# Side-chain substitutions in a minibinder against a colicin D C-terminal domain-containing protein

Target, a bacterial colicin D C-terminal domain-containing protein: MSSSRQIQAKFKHAADFGVSGTYNKANAAKFNASINQHINNPHVQKIHGAYRGNPVIHYLDPKTGLNIISSRSGEFISGWRLNSVQLQSIREHGGL

Starting binder, 90 residues: EFLSEEDIETEEDEERFARRMERRLSRLGEEEAVRFLYRVLIAPEEPNNPLFERAYRRLLRFLRRRFGHTEGVEKLERMFEKVMKEMRSQ

Here is the predicted structure of the unmutated complex.
């Protein structure tokens, strides 16, 4: 679940998920929709791991390197296109 | 939090970041310093930032001066260069 505060704070990543343009109500809704589409995509890998020392769920698309991070309760934290060292870290020990 | 993930936007930010990281690294042995910088390498949500790249190179030089070319330092340097090559080829 994505709060409007967190959507605004992380909108800098929206272009990675196909949402171009500046932050506004319409583009925030598009970004939120893209996050939900990503999380619900059956090809995305759900990985229980860590982010900055906290338990999280990584939703990793292995084809694109796109990763969405949520709390264990399903709250959206952040997401972006991972580089190869970040990808390796998730795959080897489940964390960033 | 040992990294402010969104905040290297100016040369002043870069200098402040690098000095803060050098201070923290100066308290660590080789193994802990390498592990710390690995975490710094994987932490940014905006990994394609040339100011971060420049700051990170400075931190790698700091490690080389303190510890030489240990296996850990060399592996970290190779990881860093791989990441930077990938970012430039986008």
């Amino acid at each position: 679940m994505s709060s409007s505060r967190q959507i605004q704070a992380k909108f800098k990543h929206a272009a990675d998920f196909g949402v171009s343009g500046t932050y506004n109500k319409a583009n925030a809704a598009k970004f939120n929709a893209s996050i939900n589409q990503h999380i619900n995509n059956p090809h995305v890998q759900k990985i229980h791991g860590a982010y900055r020392g906290n338990p999280v769920i990584h939703y990793l698309d292995p084809k694109t390197g796109l990763n969405i991070i949520s709390s264990r309760s399903g709250e959206f934290i952040s997401g972006w296109r991972l580089n190869s060292v970040q990808l390796q870290s998730i795959r080897e020990h489940g964390g960033l | 939090e040992f990294l402010s993930e969104e905040d290297i936007e100016t040369e002043e930010d870069e200098e402040r970041f690098a000095r803060r990281m050098e201070r923290r690294l100066s308290r660590l042995g080789e193994e802990e310093a390498v592990r710390f910088l690995y975490r710094v390498l994987i932490a940014p949500e905006e990994p394609n930032n040339p100011l971060f790249e420049r700051a990170y190179r400075r931190l790698l030089r700091f490690l080389r001066r303190r510890f030489g070319h240990t296996e850990g330092v060399e592996k970290l340097e190779r990881m860093f260069e791989k990441v930077m090559k990938e970012m430039r080829s986008q």

The target site combined a basic patch (Lys10, Lys12, His13), a loop bearing Arg52, the strand residue Trp80, and a stretch from Asn83 to Ser89 near Leu96. All structures were computed, and every statement about binding rests on a prediction for the interface, not a measurement. Each step modified the best binder so far, termed the template, which carried forward unless replaced.

## Helix 2, its adjoining loop and helix 4

Step 1 introduced Glu1→Asp/Ile42→Ala. Glu1 had no stable contact, whereas Ile42 packed against target Val85 and Leu96 and hydrogen-bonded to Gln86 through the backbone. Predicted affinity decreased sharply, and the model could not place the binder reliably. Alanine was probably too small to cover that hydrophobic surface.

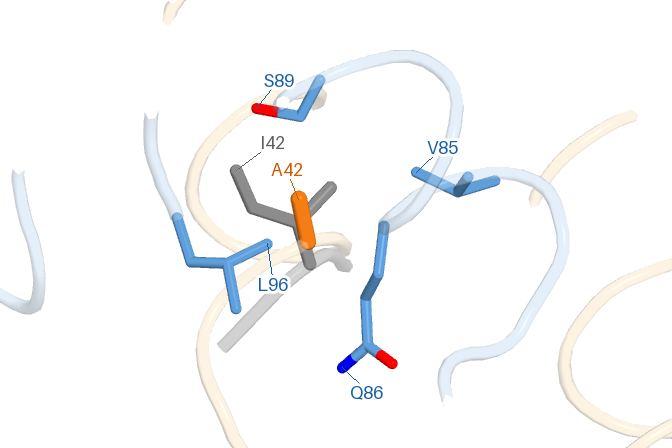
Ile42→Ala near target Val85, Gln86, Ser89 and Leu96, with the old side chain gray, the new one orange and target residues blue. Here and below, any dashes link polar atoms that lie close in one sampled model; only those that persist from model to model count as bonds in the text.

Step 2 made Ala43→Gln/Glu45→Asp. Ala43 grazed target Arg52; Glu45 formed a salt bridge with target Lys10, hydrogen-bonded to His13, Tyr51 and Ser78, and lay against Trp80. Computed binding went down. Gln43 engaged Arg52 and Asp45 added a bridge to Lys12, but the Tyr51 bond and binder Glu5's bridge to Arg52 disappeared, perhaps outweighing the gains.

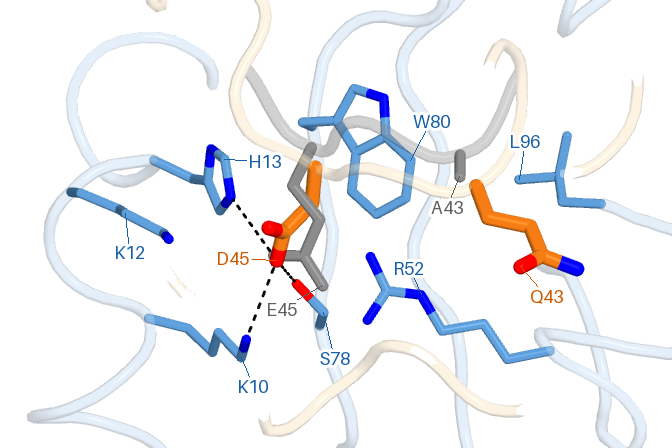
Ala43→Gln/Glu45→Asp with target Lys10, Lys12, His13, Arg52, Ser78 and Trp80.

In step 3, Ala43→Ile/Glu86→Ser altered the residue beside target Arg52 and a glutamate that hydrogen-bonded to target Ser84. The pair was predicted to be severely damaging, leaving no dependable pose. Branched isoleucine may have crowded the loop, or serine may have fallen short of Ser84.

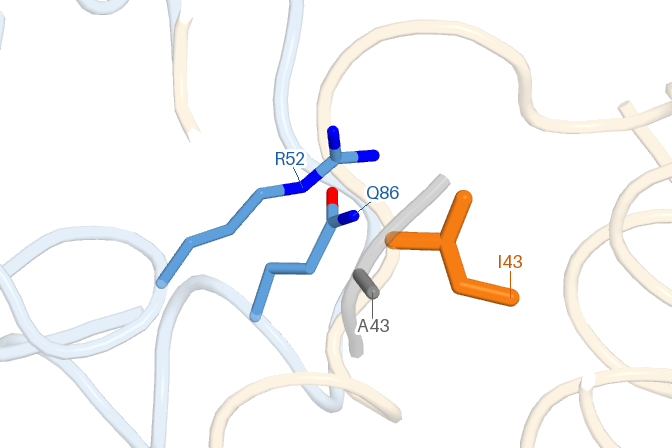
Ala43→Ile near target Arg52 and Gln86.

Step 4, Lys82→Arg/Glu86→Arg, replaced a lysine that brushed target Ser84 and the glutamate bonded to it. The variant was less likely to bind, by the model. Neither arginine held a contact, and the binder shifted. Its Asp7 reached target Lys10 and Lys12, but its Ile42 left Leu96, suggesting that Glu86 had helped set the orientation.

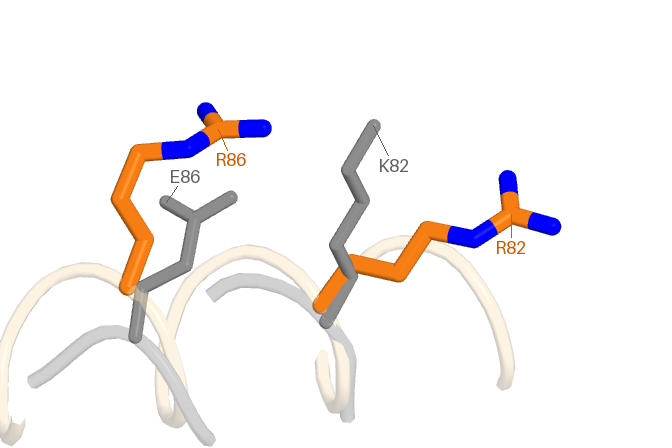
Lys82→Arg/Glu86→Arg, with the old binder overlaid on the new pose and no target residue close enough to draw.

Step 5 combined Glu45→Ala/Lys82→Asn, changing the center of the polar network around target Lys10 and the marginal contact with Ser84. Computed binding fell steeply, and no reliable complex emerged. This template probably depended on the Glu45 carboxylate.

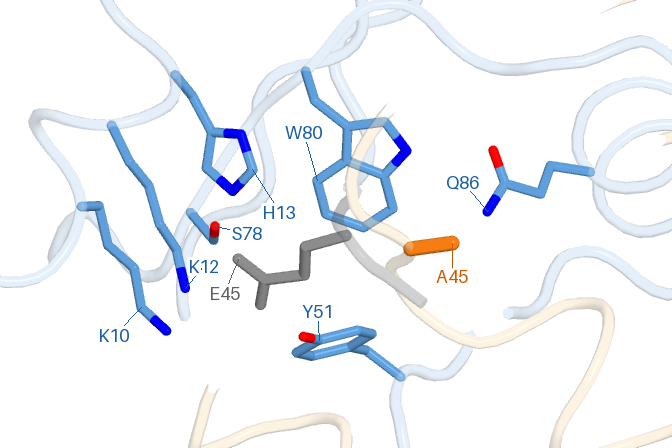
Glu45→Ala with target Lys10, Lys12, His13, Tyr51, Ser78 and Trp80.

Step 6 tested Leu3→Glu/Glu86→Pro. Leu3 had no persistent partner, while Glu86 held target Ser84. Predicted affinity decreased. Neither new residue engaged the target, although binder Pro47 gained packing against Asn83. Proline's side chain cannot hydrogen-bond, and it may also have disturbed helix 4.

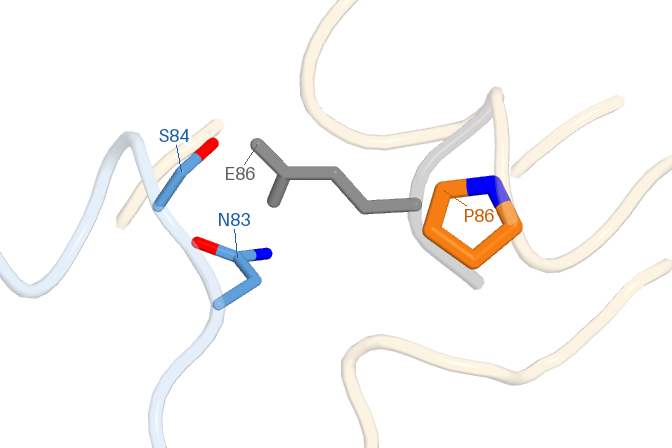
Glu86→Pro near target Asn83 and Ser84.

In step 7, Ile42→Leu/Glu45→Leu changed both the contact with target Val85 and Leu96 and the link to the basic patch. The binder became far less likely to bind, by the model, and its placement was uncertain. Leu45 offered no charge, and leucine's different branching may have fitted poorly at position 42.

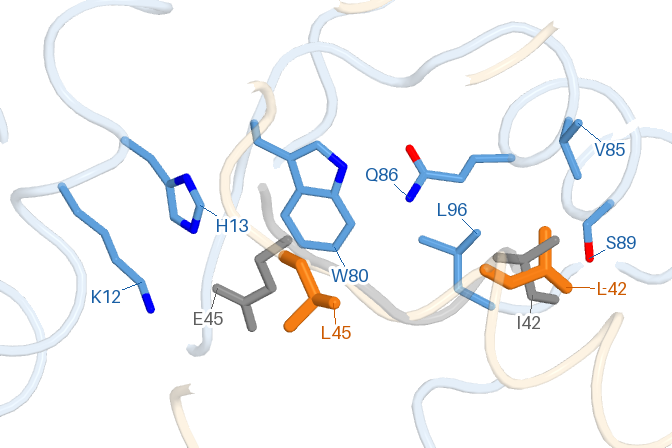
Ile42→Leu/Glu45→Leu with target Lys12, His13, Trp80, Val85 and Leu96.

Step 8 introduced Tyr38→Lys/Ala43→Trp. Tyr38 hydrogen-bonded to target Ser89, and Ala43 sat at the edge of Arg52. This was predicted to be damaging. Trp43 packed against Arg52 and formed a backbone hydrogen bond to it, but Lys38 found no partner, and binder Val83 left target Asn83 as the pose moved. Either the lost bond or the added bulk could have been responsible.

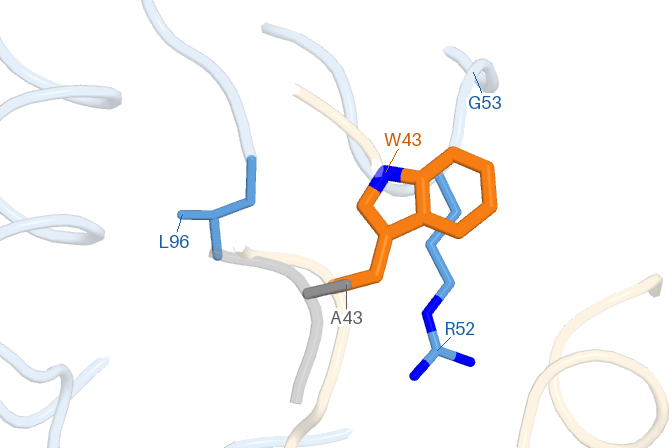
Ala43→Trp near target Arg52, Gly53 and Leu96.

Step 9, Glu45→Ala/Tyr56→Phe, removed the carboxylate facing target Lys10 and altered a helix 3 residue without stable contacts. Predicted affinity decreased greatly, with no trustworthy pose. The resemblance to step 5 pointed to this template's need for Glu45.

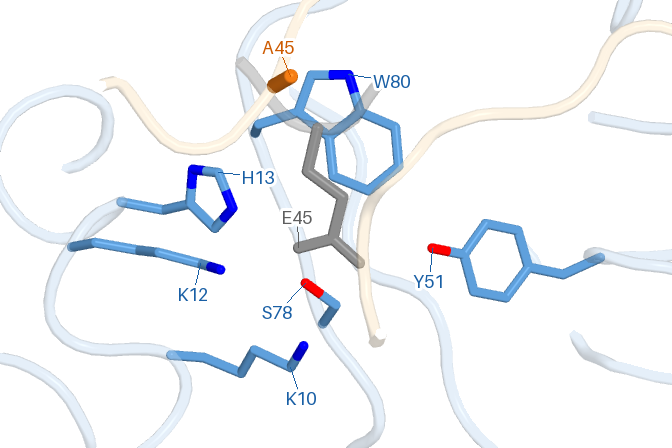
Glu45→Ala among target Lys10, Lys12, His13, Tyr51, Ser78 and Trp80.

Step 10 made Leu41→Phe/Pro44→Phe. Leu41 had no lasting contact, and Pro44 formed a backbone hydrogen bond with target Gln86. Computed binding went up substantially, and this variant became the template. Phe44 kept that bond, while Phe41 lightly touched target Asn83, Val85 and Gln86. Binder Tyr38 now packed against Val85, Ala43 against Arg52, and Asp7 bridged to Lys12, although the Glu5 bridge and part of Glu86's hold on Ser84 were lost. The rings may have seated helix 2 better, but their contributions could not be separated.

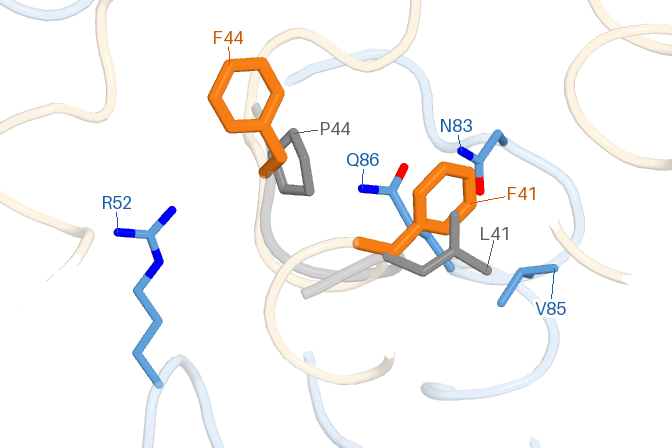
Leu41→Phe/Pro44→Phe with target Arg52, Asn83, Val85 and Gln86.

## The Arg52 loop and the periphery

Step 11 applied Leu3→Phe/Ala43→Lys. Leu3 now skimmed target Arg52, while Ala43 packed against it and made a backbone hydrogen bond. The pair was predicted to be highly damaging. Phe3 remained marginal; Lys43 kept alanine's contacts and reached target Leu96, but binder Tyr38 left Val85. A long, positive side chain beside arginine was plausibly unfavorable.

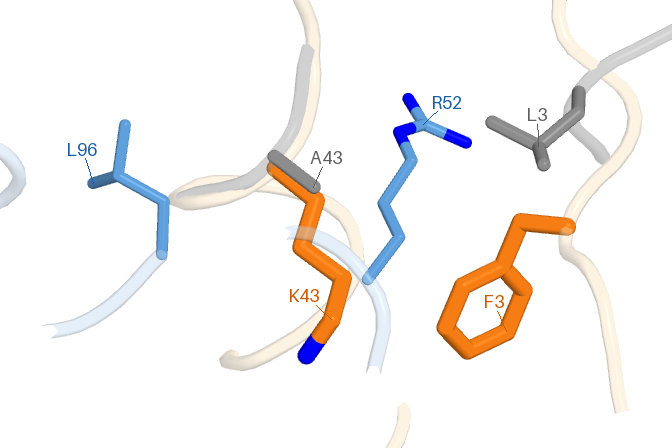
Leu3→Phe/Ala43→Lys near target Arg52 and Leu96.

In step 12, Tyr56→Phe/Lys75→Ala changed residues that made no steady contact with the target. The pair was predicted to be tolerated, with little change, and was not retained. Both positions stayed off the interface, though binder Ala43 lost its packing against target Arg52. This further implicated Ala45 in the result of step 9.

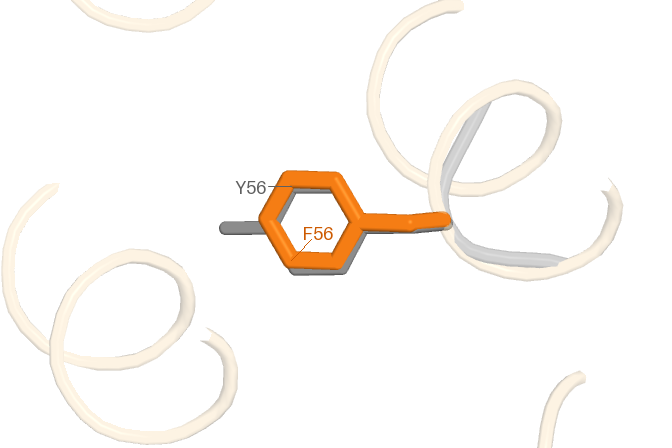
Tyr56→Phe, with no target residue near enough to draw.

## The Val85 surface and the basic patch

Step 13, Ile42→Leu/Met79→Arg, replaced residues that both packed against target Val85, with Ile42 also covering Leu96. Computed binding dropped markedly. Leu42 contacted Val85, Gln86 and Ser89 but not Leu96, and Arg79 only grazed Val85. Reduced hydrophobic coverage was the likely cause.

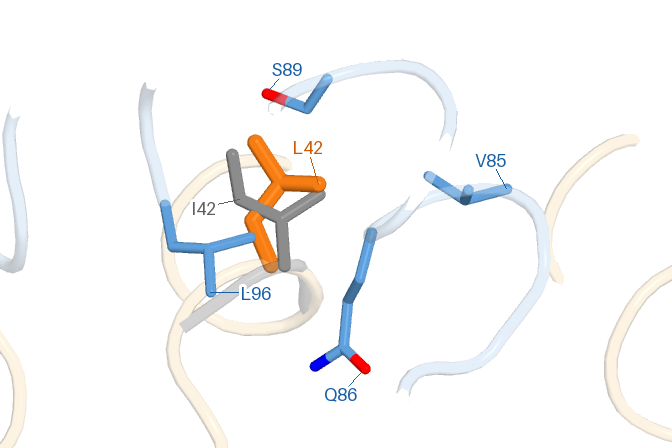
Ile42→Leu with target Val85, Gln86, Ser89 and Leu96.

Step 14 introduced Asp7→Leu/Pro47→Arg. Asp7 bridged to target Lys12, and Pro47 rested against target Trp80 and Asn83. By the model, the variant was much less likely to bind. Leu7 merely packed against Lys12, and Arg47 lay close to target Arg81, so an attraction was apparently exchanged for a repulsion.

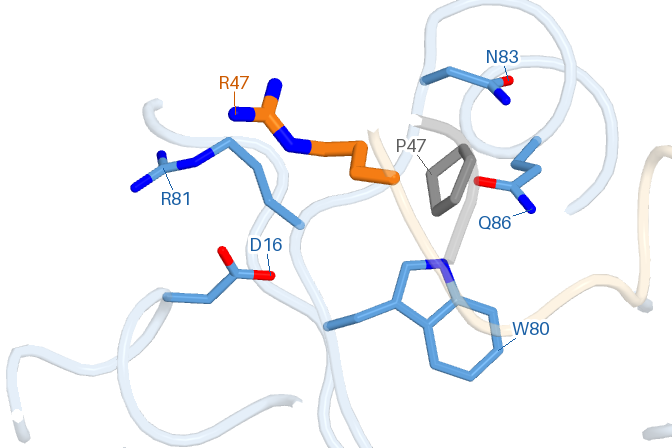
Pro47→Arg near target Asp16, Trp80, Arg81, Asn83 and Gln86.

Step 15 combined Glu5→Asp/Glu45→Ala. Glu5 had no stable partner in this template, while Glu45 still engaged target Lys10, His13, Tyr51, Ser78 and Trp80. Predicted affinity increased, and the variant became the template. Ala45 formed a backbone hydrogen bond with target Gln86, as binder Asp5 and Glu6 did with Arg52. Binder Asp7 added salt bridges to Lys10 and Arg52, though some packing against Arg52 and Val85 was lost. Unlike in steps 5 and 9, the acidic N-terminal loop seemed to compensate for the missing carboxylate, perhaps helped by Asp5 or the earlier phenylalanines.

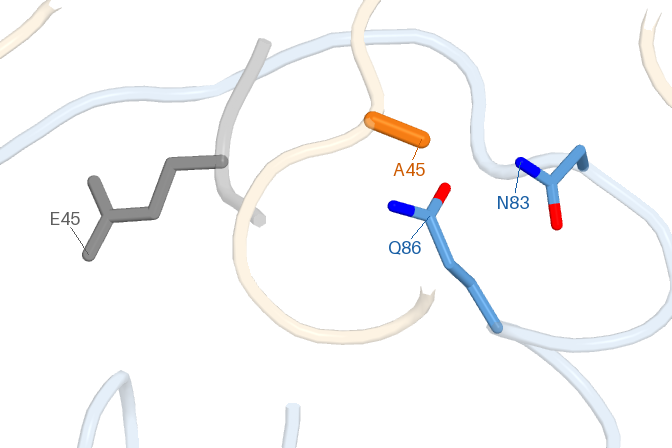
Glu45→Ala near target Asn83 and Gln86, with the old binder overlaid on the new pose.

Step 16 tested Ile42→Trp/Pro47→Phe. Ile42 packed against target Val85, Ser89 and Leu96, and Pro47 against Trp80. Computed binding went down heavily, and no credible pose remained. The rings may have been too large, or the loop may have needed proline's rigidity.

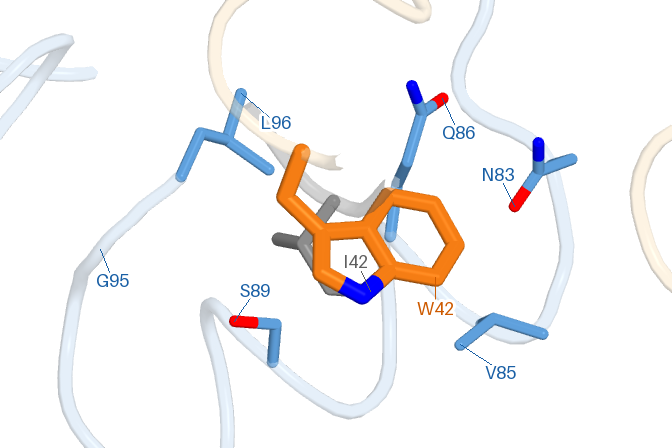
Ile42→Trp with target Asn83, Val85, Gln86, Ser89, Gly95 and Leu96.

## The resulting interface

The best design, from step 15, carried Glu5→Asp/Leu41→Phe/Pro44→Phe/Glu45→Ala. Its interface was modelled with confidence, and its predicted affinity was far above that of the starting binder.

Final binder: EFLSDEDIETEEDEERFARRMERRLSRLGEEEAVRFLYRVFIAFAEPNNPLFERAYRRLLRFLRRRFGHTEGVEKLERMFEKVMKEMRSQ

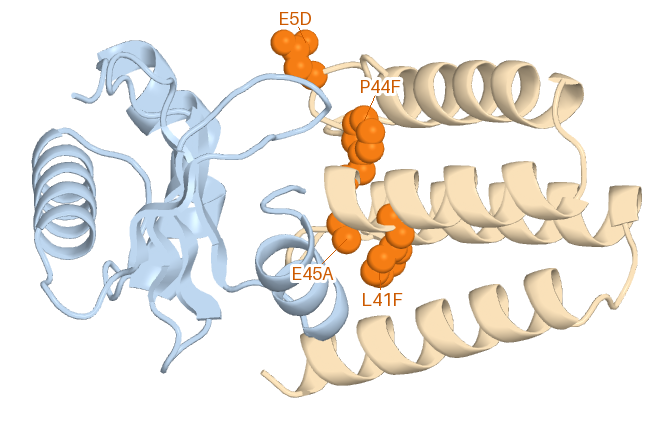
The final complex, with the target pale blue, the binder pale orange and side chains that differ from the start as orange spheres.

## What the predictions favored

The predictions favored hydrophobic coverage of target Val85 by binder Phe41, Ile42, Met79 and Val83, with Ile42 also reaching Leu96. Binder Phe44 ended up against target Arg52, and Pro47 against Trp80. The target's basic patch called for acidic partners, supplied by binder Asp7, Glu9 and Glu46, while binder Glu86 hydrogen-bonded to target Ser84. Backbone hydrogen bonds to target Arg52 and Gln86 completed the interface.

The predictions disfavored replacing binder Ile42 or Glu86, enlarging Ala43, and placing positive charge beside target Arg52 or Arg81, although each was tested only alongside another substitution. Alanine at binder position 45 was favored only in a design where other acidic residues engaged the basic patch.